Side-chain replacements in a nanobody against a bacterial lysozyme

The starting design is a 118-residue nanobody, modelled against several helices and the neighbouring loops of a lysozyme from Burkholderiales. Nothing here is measured in an experiment: structures and binding effects alike are computational predictions.

Target sequence: MKKSLTFKQKAGGAVLAASATLVGTVATWEGTEYVPYRDIVGVLTVCQGYTGPGIVPGKVYTKAECDQLLVQELTHHGQGVLKCTKVPLNQNQYDALVSFTYNVGVGAYCGSTLVRKLNQGDYTGACNELRRWVYAGGKRVQGLANRREAERSLCLKPMPLPEPAEVA

Starting nanobody: DVQLVESGGGLVQPGGSLRLSCVASGFTVEFYRMGWVRQAPGKGLEWVSEISHYGYTHYADSVKGRFAISRDNAKNTLYLQMNRLKPEDTAVYYCARGEGPRGGYDYAGQGTQVTVSS

Residues are numbered sequentially along each chain, without an antibody numbering scheme. In the nanobody's first binding loop, CDR1, Glu30 forms a salt bridge with target Lys83, while Phe31 and Tyr32 settle around target Gly107. In CDR2, His53 rests on target Val106, Tyr54 meets the helix carrying target Glu73, His76 and His77, and Tyr56 and His58 lie along the target loop from Thr51 to Pro53.

Elsewhere, binder Trp47 covers target Val41 and Val43, and binder Pro101 sits against target Asn103 to Gly105. Binder Arg102 makes a salt bridge with the target's own Glu30. Each mutant is built from the best design so far and compared with it.

The first mutant puts leucine in place of binder Phe31, and predicted affinity is far lower. The phenylalanine lies against target Lys83, Val106 and Cys110, with a backbone-to-backbone hydrogen bond to Gly107. With leucine, the nanobody cannot be placed reliably, so there are no new contacts to inspect. A branched side chain may be a poor substitute for a flat ring here.

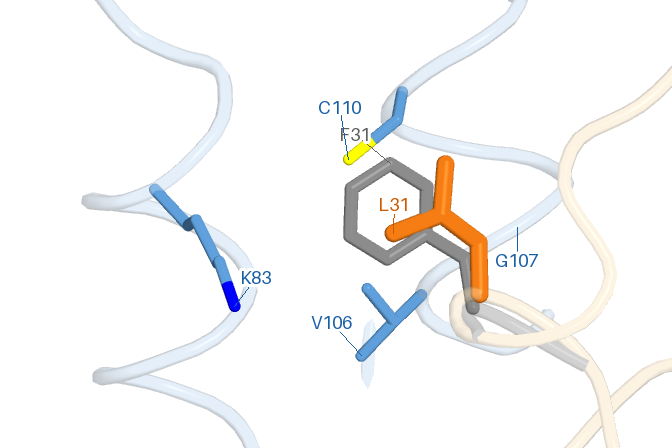
Leucine in place of Phe31, laid onto the earlier design's pose, with the old side chain gray, the new one orange, and target Lys83, Val106, Gly107 and Cys110 blue. Only one of the repeated predictions is pictured each time, with dashes for its possible hydrogen bonds; some don't hold up in repeat predictions, and the text doesn't count them.

With methionine in place of binder Phe31, the modelled interaction gets much weaker. Methionine is hydrophobic and flexible, yet it too leaves the nanobody without a dependable position on the target. This suggests that greasiness alone does not satisfy the patch around target Val106 and Cys110. Phe31 stays.

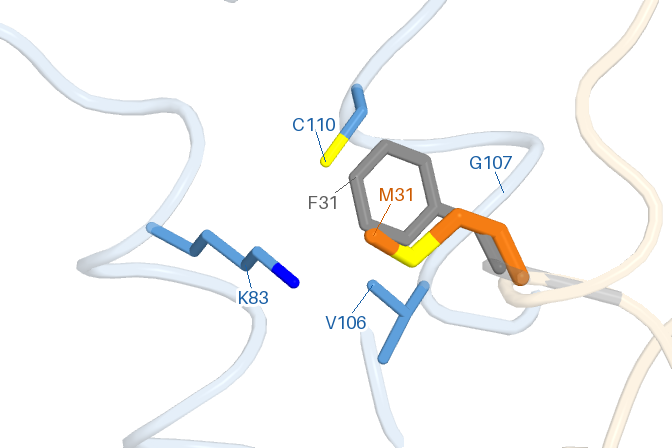
Methionine in place of Phe31, beside target Lys83, Val106, Gly107 and Cys110.

Glutamine in place of binder Glu99 leaves predicted affinity about the same. Either residue only grazes target Val104, so removing the negative charge probably changes little at the interface. Binder Glu50 picks up a contact with target Val43, to no evident benefit, and the replacement is not kept.

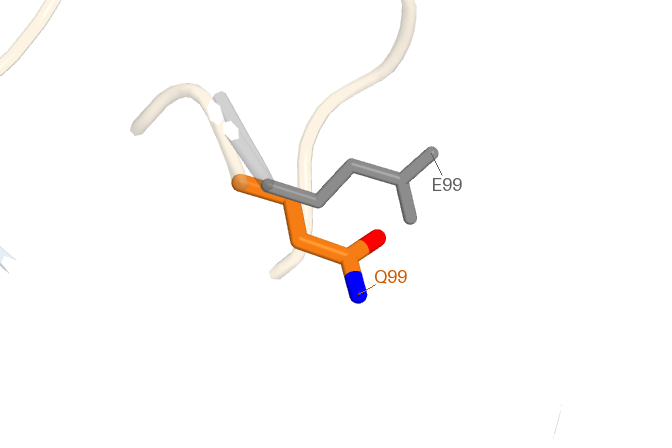
Glutamine in place of Glu99, with no target residue near enough to draw.

Tyrosine in place of binder His53 is predicted to improve binding. Histidine rests on target Val106, and tyrosine keeps that contact while also reaching Gly80. Glycine has no side chain and leaves an open spot on a helix, which the larger ring plausibly covers. This mutant becomes the best design so far.

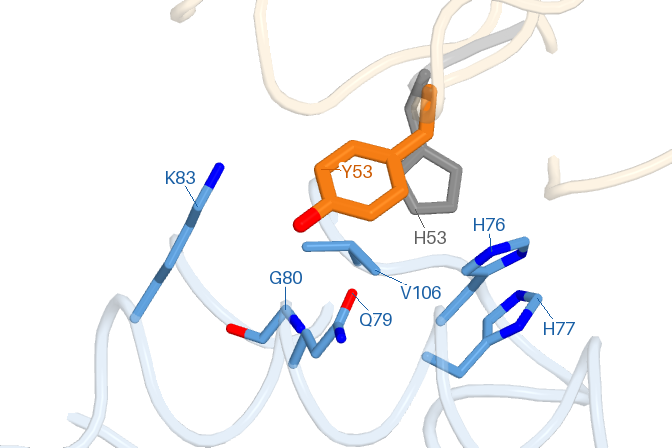
Tyrosine in place of His53, among target His76, His77, Gln79, Gly80, Lys83 and Val106.

Next comes tryptophan in place of binder Tyr32, and the modelled interaction gets stronger. Tyrosine touches target Gly107 and hydrogen-bonds to its backbone. Tryptophan gives up that bond but spreads over both Gly107 and Ala108, small residues that may suit a broad ring. Binder Tyr56 also gains a contact with target Thr51 and a hydrogen bond to Glu73, so some of the benefit could be indirect. Trp32 is carried forward alongside Tyr53.

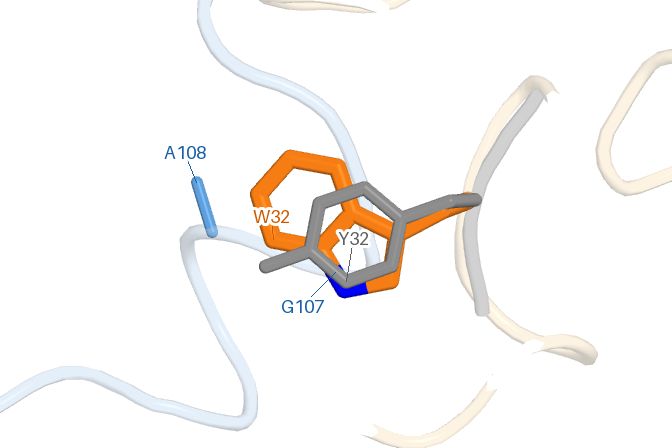
Tryptophan in place of Tyr32, next to target Gly107 and Ala108.

Aspartate in place of binder Glu30 lowers predicted affinity. Glutamate forms a salt bridge with target Lys83, whereas aspartate hardly reaches the lysine. The charge is the same but the side chain is one carbon shorter, so length appears to matter. The design keeps Glu30.

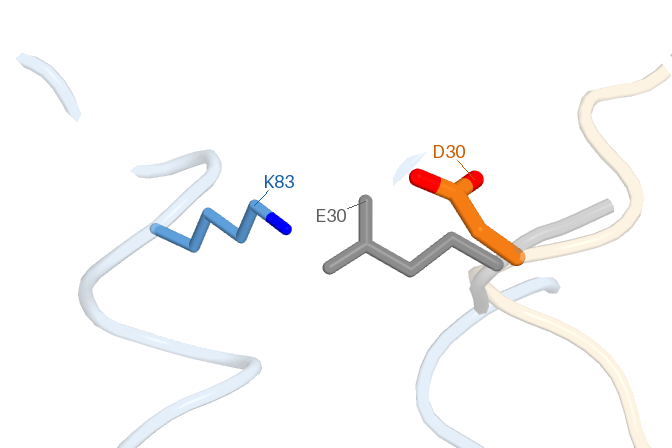
Aspartate in place of binder Glu30, shown with target Lys83.

With phenylalanine in place of binder Tyr54, the modelled interaction is essentially unchanged. Both rings lie against target His76 and His77, but phenylalanine lacks the hydroxyl and loses the hydrogen bond to His77. That bond seems to add little, as often happens when water can satisfy the same groups. The replacement is not adopted.

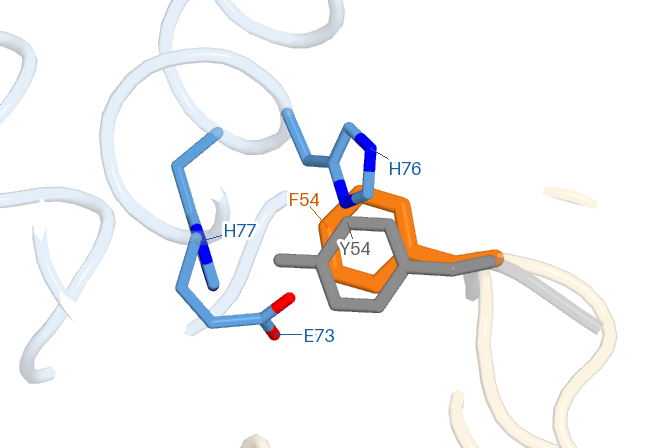
Phenylalanine in place of Tyr54, near target Glu73, His76 and His77.

Glutamine in place of binder Tyr56 is predicted to impair binding. Tyrosine runs along target Thr51, Gly52 and Pro53 and hydrogen-bonds to Glu73. Glutamine holds only Gly52, touching it and bonding to its backbone. Binder Tyr54 regains a hydrogen bond to target Glu73, but these polar contacts apparently cannot make up for the missing ring. Tyr56 remains.

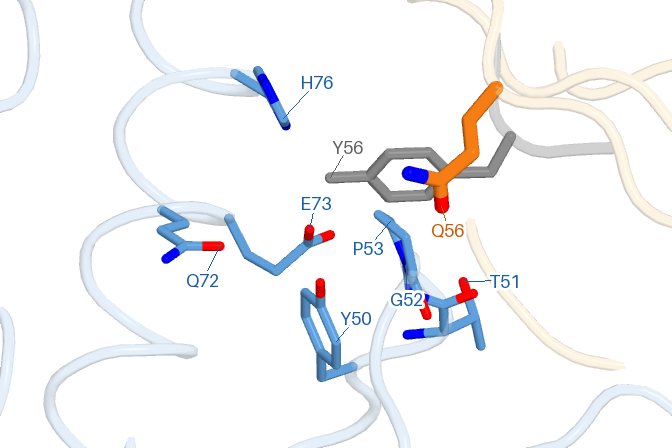
Glutamine in place of Tyr56, with target Thr51, Gly52, Pro53 and Glu73 among the residues drawn.

The next mutant has tyrosine in place of binder Arg102, and its predicted affinity is lower. Arginine presses against target Gly49, which tyrosine only brushes. A stiff, neutral ring may fit this spot less well than a long, flexible, positively charged side chain. The arginine is retained.

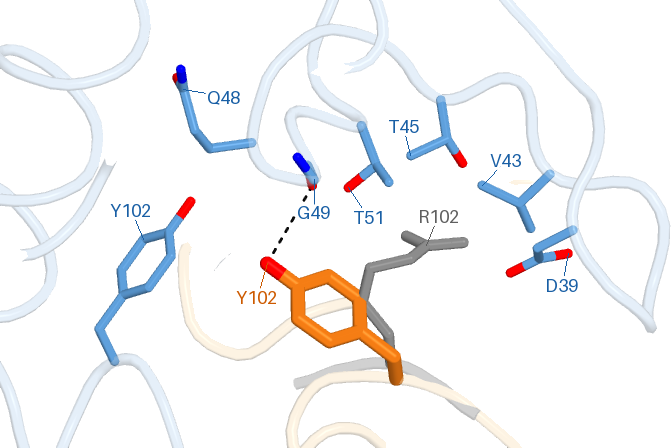
Tyrosine in place of binder Arg102, near target Asp39, Gln48, Gly49 and Tyr102.

Tyrosine in place of binder Phe31 makes no appreciable difference to predicted affinity. In the best design so far, phenylalanine contacts target Lys83, Cys84, Val106 and Cys110, and tyrosine preserves all of this along with the backbone bond to Gly107. Binder Tyr56 loses touch with target Thr51. The added hydroxyl seems to be tolerated without helping, and Phe31 stays.

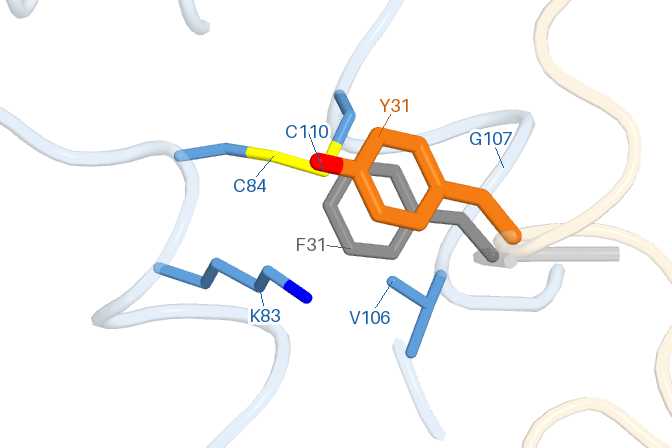
Tyrosine in place of Phe31, beside target Lys83, Cys84, Val106, Gly107 and Cys110.

With serine in place of binder Tyr54, predicted affinity is higher. The tyrosine lies on target His76 and His77 and hydrogen-bonds to His77, while serine bonds to Glu73 and His76. Next door, binder Tyr53 now settles against both histidines and bonds to the backbone of His76, although binder Arg102 loses its contact with target Gly49.

A likely reading is that the small serine supplies polar contacts while making room for its neighbour's ring to take over the packing. That would also fit the neutral result with phenylalanine, which keeps the bulk. Ser54 joins Trp32 and Tyr53 in the best design so far.

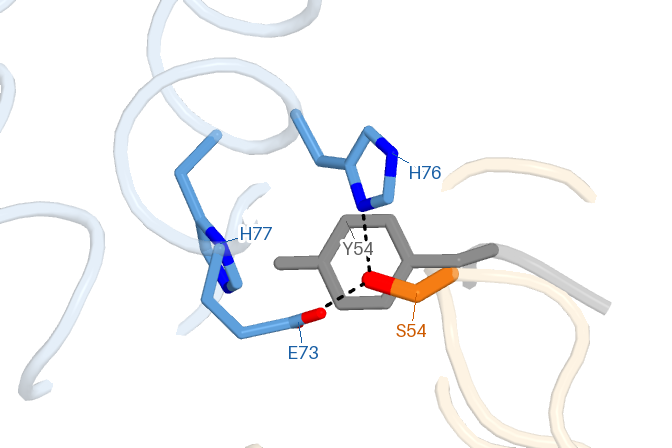
Serine in place of Tyr54, near target Glu73, His76 and His77.

Tyrosine in place of binder Pro101 weakens the modelled interaction. Proline fits against target Asn103, Val104 and Gly105. Tyrosine leaves that stretch for target Gly49 and Tyr102, bonding to the backbone of Gly49. The new contacts seem to be worth less than the old ones, and proline's rigidity may also help shape the binder's backbone. Pro101 is kept.

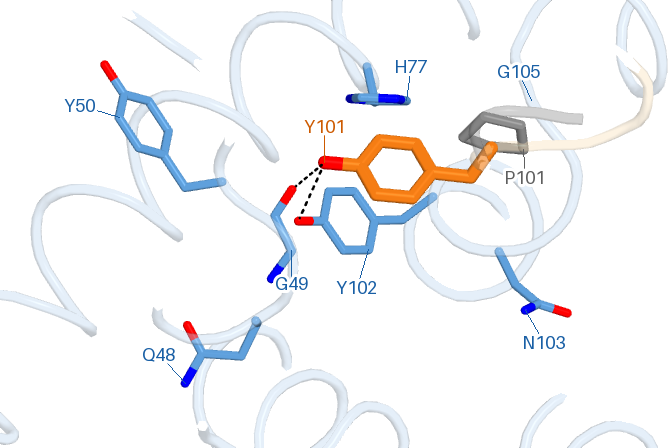
Tyrosine in place of Pro101, with target Gly49, Tyr102, Asn103 and Gly105 nearby.

Histidine in place of binder Phe31 is predicted to impair binding. It keeps the backbone bond to target Gly107 and the contacts with Val106 and Cys110, but loses those with Lys83 and Cys84. Its smaller, more polar ring probably covers too little of the patch, and the replacement is dropped.

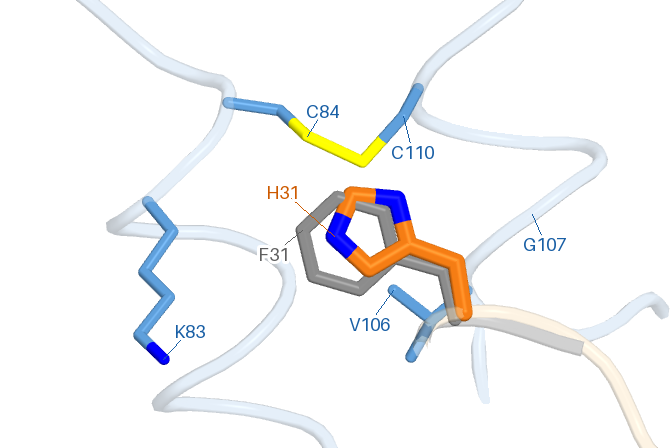
Histidine in place of Phe31, among target Lys83, Cys84, Val106, Gly107 and Cys110.

Aspartate in place of binder Phe31 gives lower predicted affinity. It forms a salt bridge with target Lys83 and still meets Val106 and the Gly107 backbone, but the ring's packing against Lys83, Cys84 and Cys110 is gone. Binder Glu30 also loses its own bridge to that lysine, and binder Tyr53 loses a hydrogen bond to the backbone of target Gly80. The new salt bridge thus appears merely to displace an existing one, at the cost of packing. Phe31 remains.

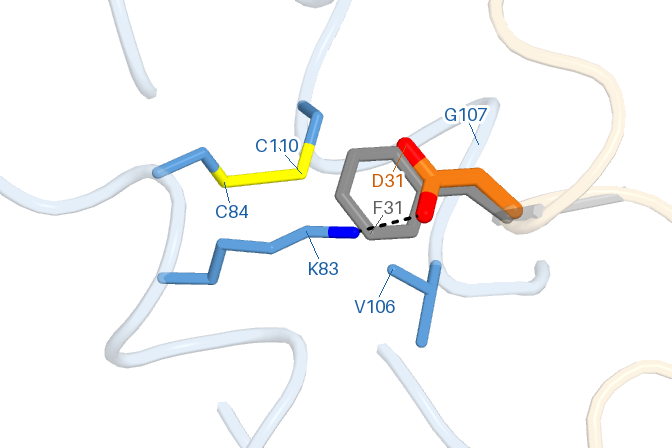
Aspartate in place of Phe31, shown with target Lys83, Cys84, Val106, Gly107 and Cys110.

With methionine in place of binder Tyr56, the modelled interaction gets far weaker. By now the tyrosine lies along target Tyr50 through Pro53, touches Glu73, and hydrogen-bonds to both Gln72 and Glu73. Methionine retains only Pro53.

The loss extends to binder Ser54, which gives up its bonds to target Glu73 and His76, and binder Phe31, which comes away from target Lys83. Binder Arg102 gains contacts with target Gly49 and Tyr102, as does binder Tyr105 with target Val41, but these do not compensate. Tyr56 seems to steady the interface around it, and it stays.

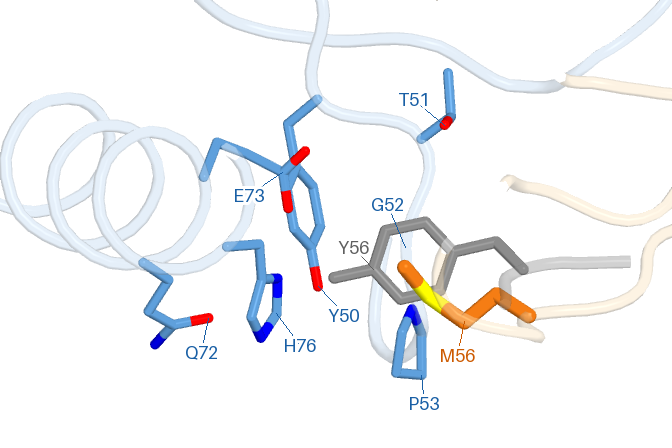
Methionine in place of Tyr56, beside target Tyr50 through Pro53, Gln72, Glu73 and His76.

Arginine in place of binder Tyr53 is predicted to impair binding severely. Tyrosine sits against target His76, His77 and Val106 and hydrogen-bonds to the backbone of His76 and Gly80. The arginine mutant yields no trustworthy arrangement of the complex, so the cause is uncertain, though a flexible, charged side chain may be ill suited to a site that accommodates rings. Tyr53 is retained.

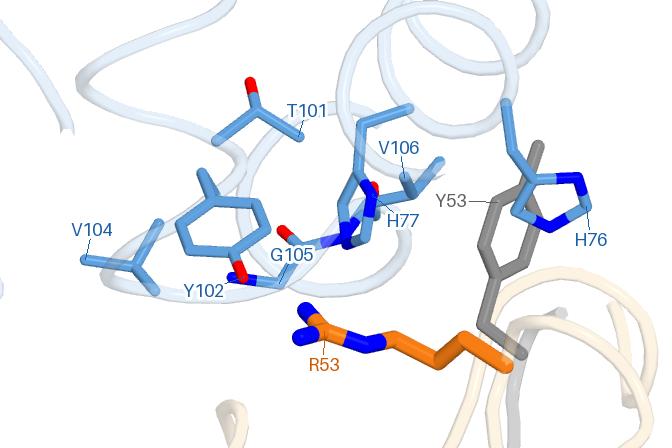
Arginine in place of Tyr53, near target His76, His77, Tyr102 and Val106.

Serine in place of binder Arg102 lowers predicted affinity sharply. In the best design so far, arginine forms a salt bridge with target Glu30 and a hydrogen bond to the backbone of target Tyr102. With serine, no reliable placement of the nanobody emerges. A short, uncharged side chain presumably cannot reach those partners, and Arg102 is kept.

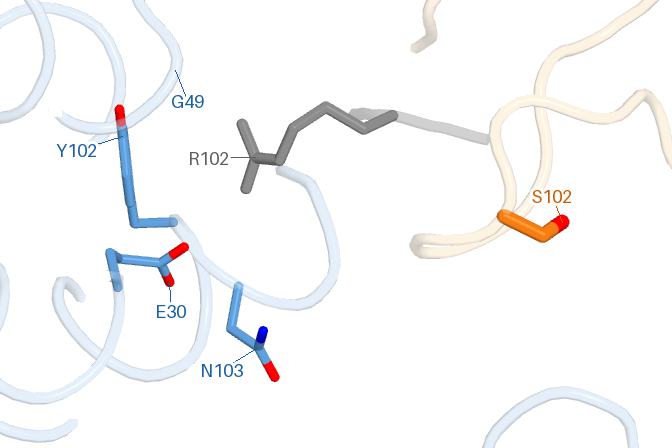
Serine in place of binder Arg102, laid onto the earlier design's pose, with target Glu30, Gly49, Tyr102 and Asn103.

The best design overall has tryptophan in place of Tyr32, tyrosine in place of His53 and serine in place of Tyr54. Its predicted affinity is far higher than that of the starting design, and its interface is modelled with confidence.

Final nanobody: DVQLVESGGGLVQPGGSLRLSCVASGFTVEFWRMGWVRQAPGKGLEWVSEISYSGYTHYADSVKGRFAISRDNAKNTLYLQMNRLKPEDTAVYYCARGEGPRGGYDYAGQGTQVTVSS

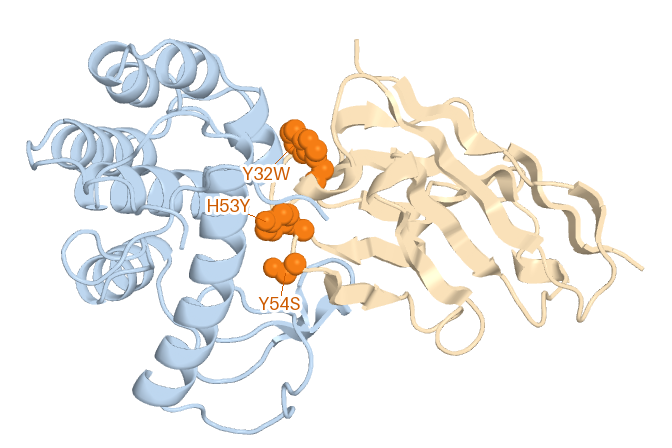
The whole final complex, with the target pale blue, the binder pale orange, and the side chains that differ from the start as orange spheres.

Against this lysozyme, the predictions favor aromatic side chains at binder positions 31, 32, 53 and 56. Position 31 does best with phenylalanine or tyrosine on the patch formed by target Lys83, Cys84, Val106 and Cys110, and position 32 with tryptophan over target Gly107 and Ala108. Tyrosine at 53 spans target His76, His77 and Val106. Tyrosine at 56 links the target loop around Gly52 to Gln72 and Glu73. Position 54, however, does better with a small serine, which bonds to the target helix and seems to leave room for Tyr53.

The predictions also favor long charged side chains for the salt bridges, with binder Glu30 facing target Lys83 and binder Arg102 facing target Glu30, and they favor keeping binder Pro101. Binder Trp47 and His58 contact the area around target Val43 in both the starting and final designs, but no mutant tests their contribution.

The replacements to avoid, as modelled, are those that remove the ring at binder positions 31, 53 or 56, even where the substitute is hydrophobic. Shrinking the ring at 31, shortening the acid at 30, putting a bulky ring at 101 and giving up the arginine at 102 are also expected to weaken binding. A new hydrogen bond or salt bridge is not enough to justify a replacement, because its predicted value depends on what that residue and its neighbours give up in return.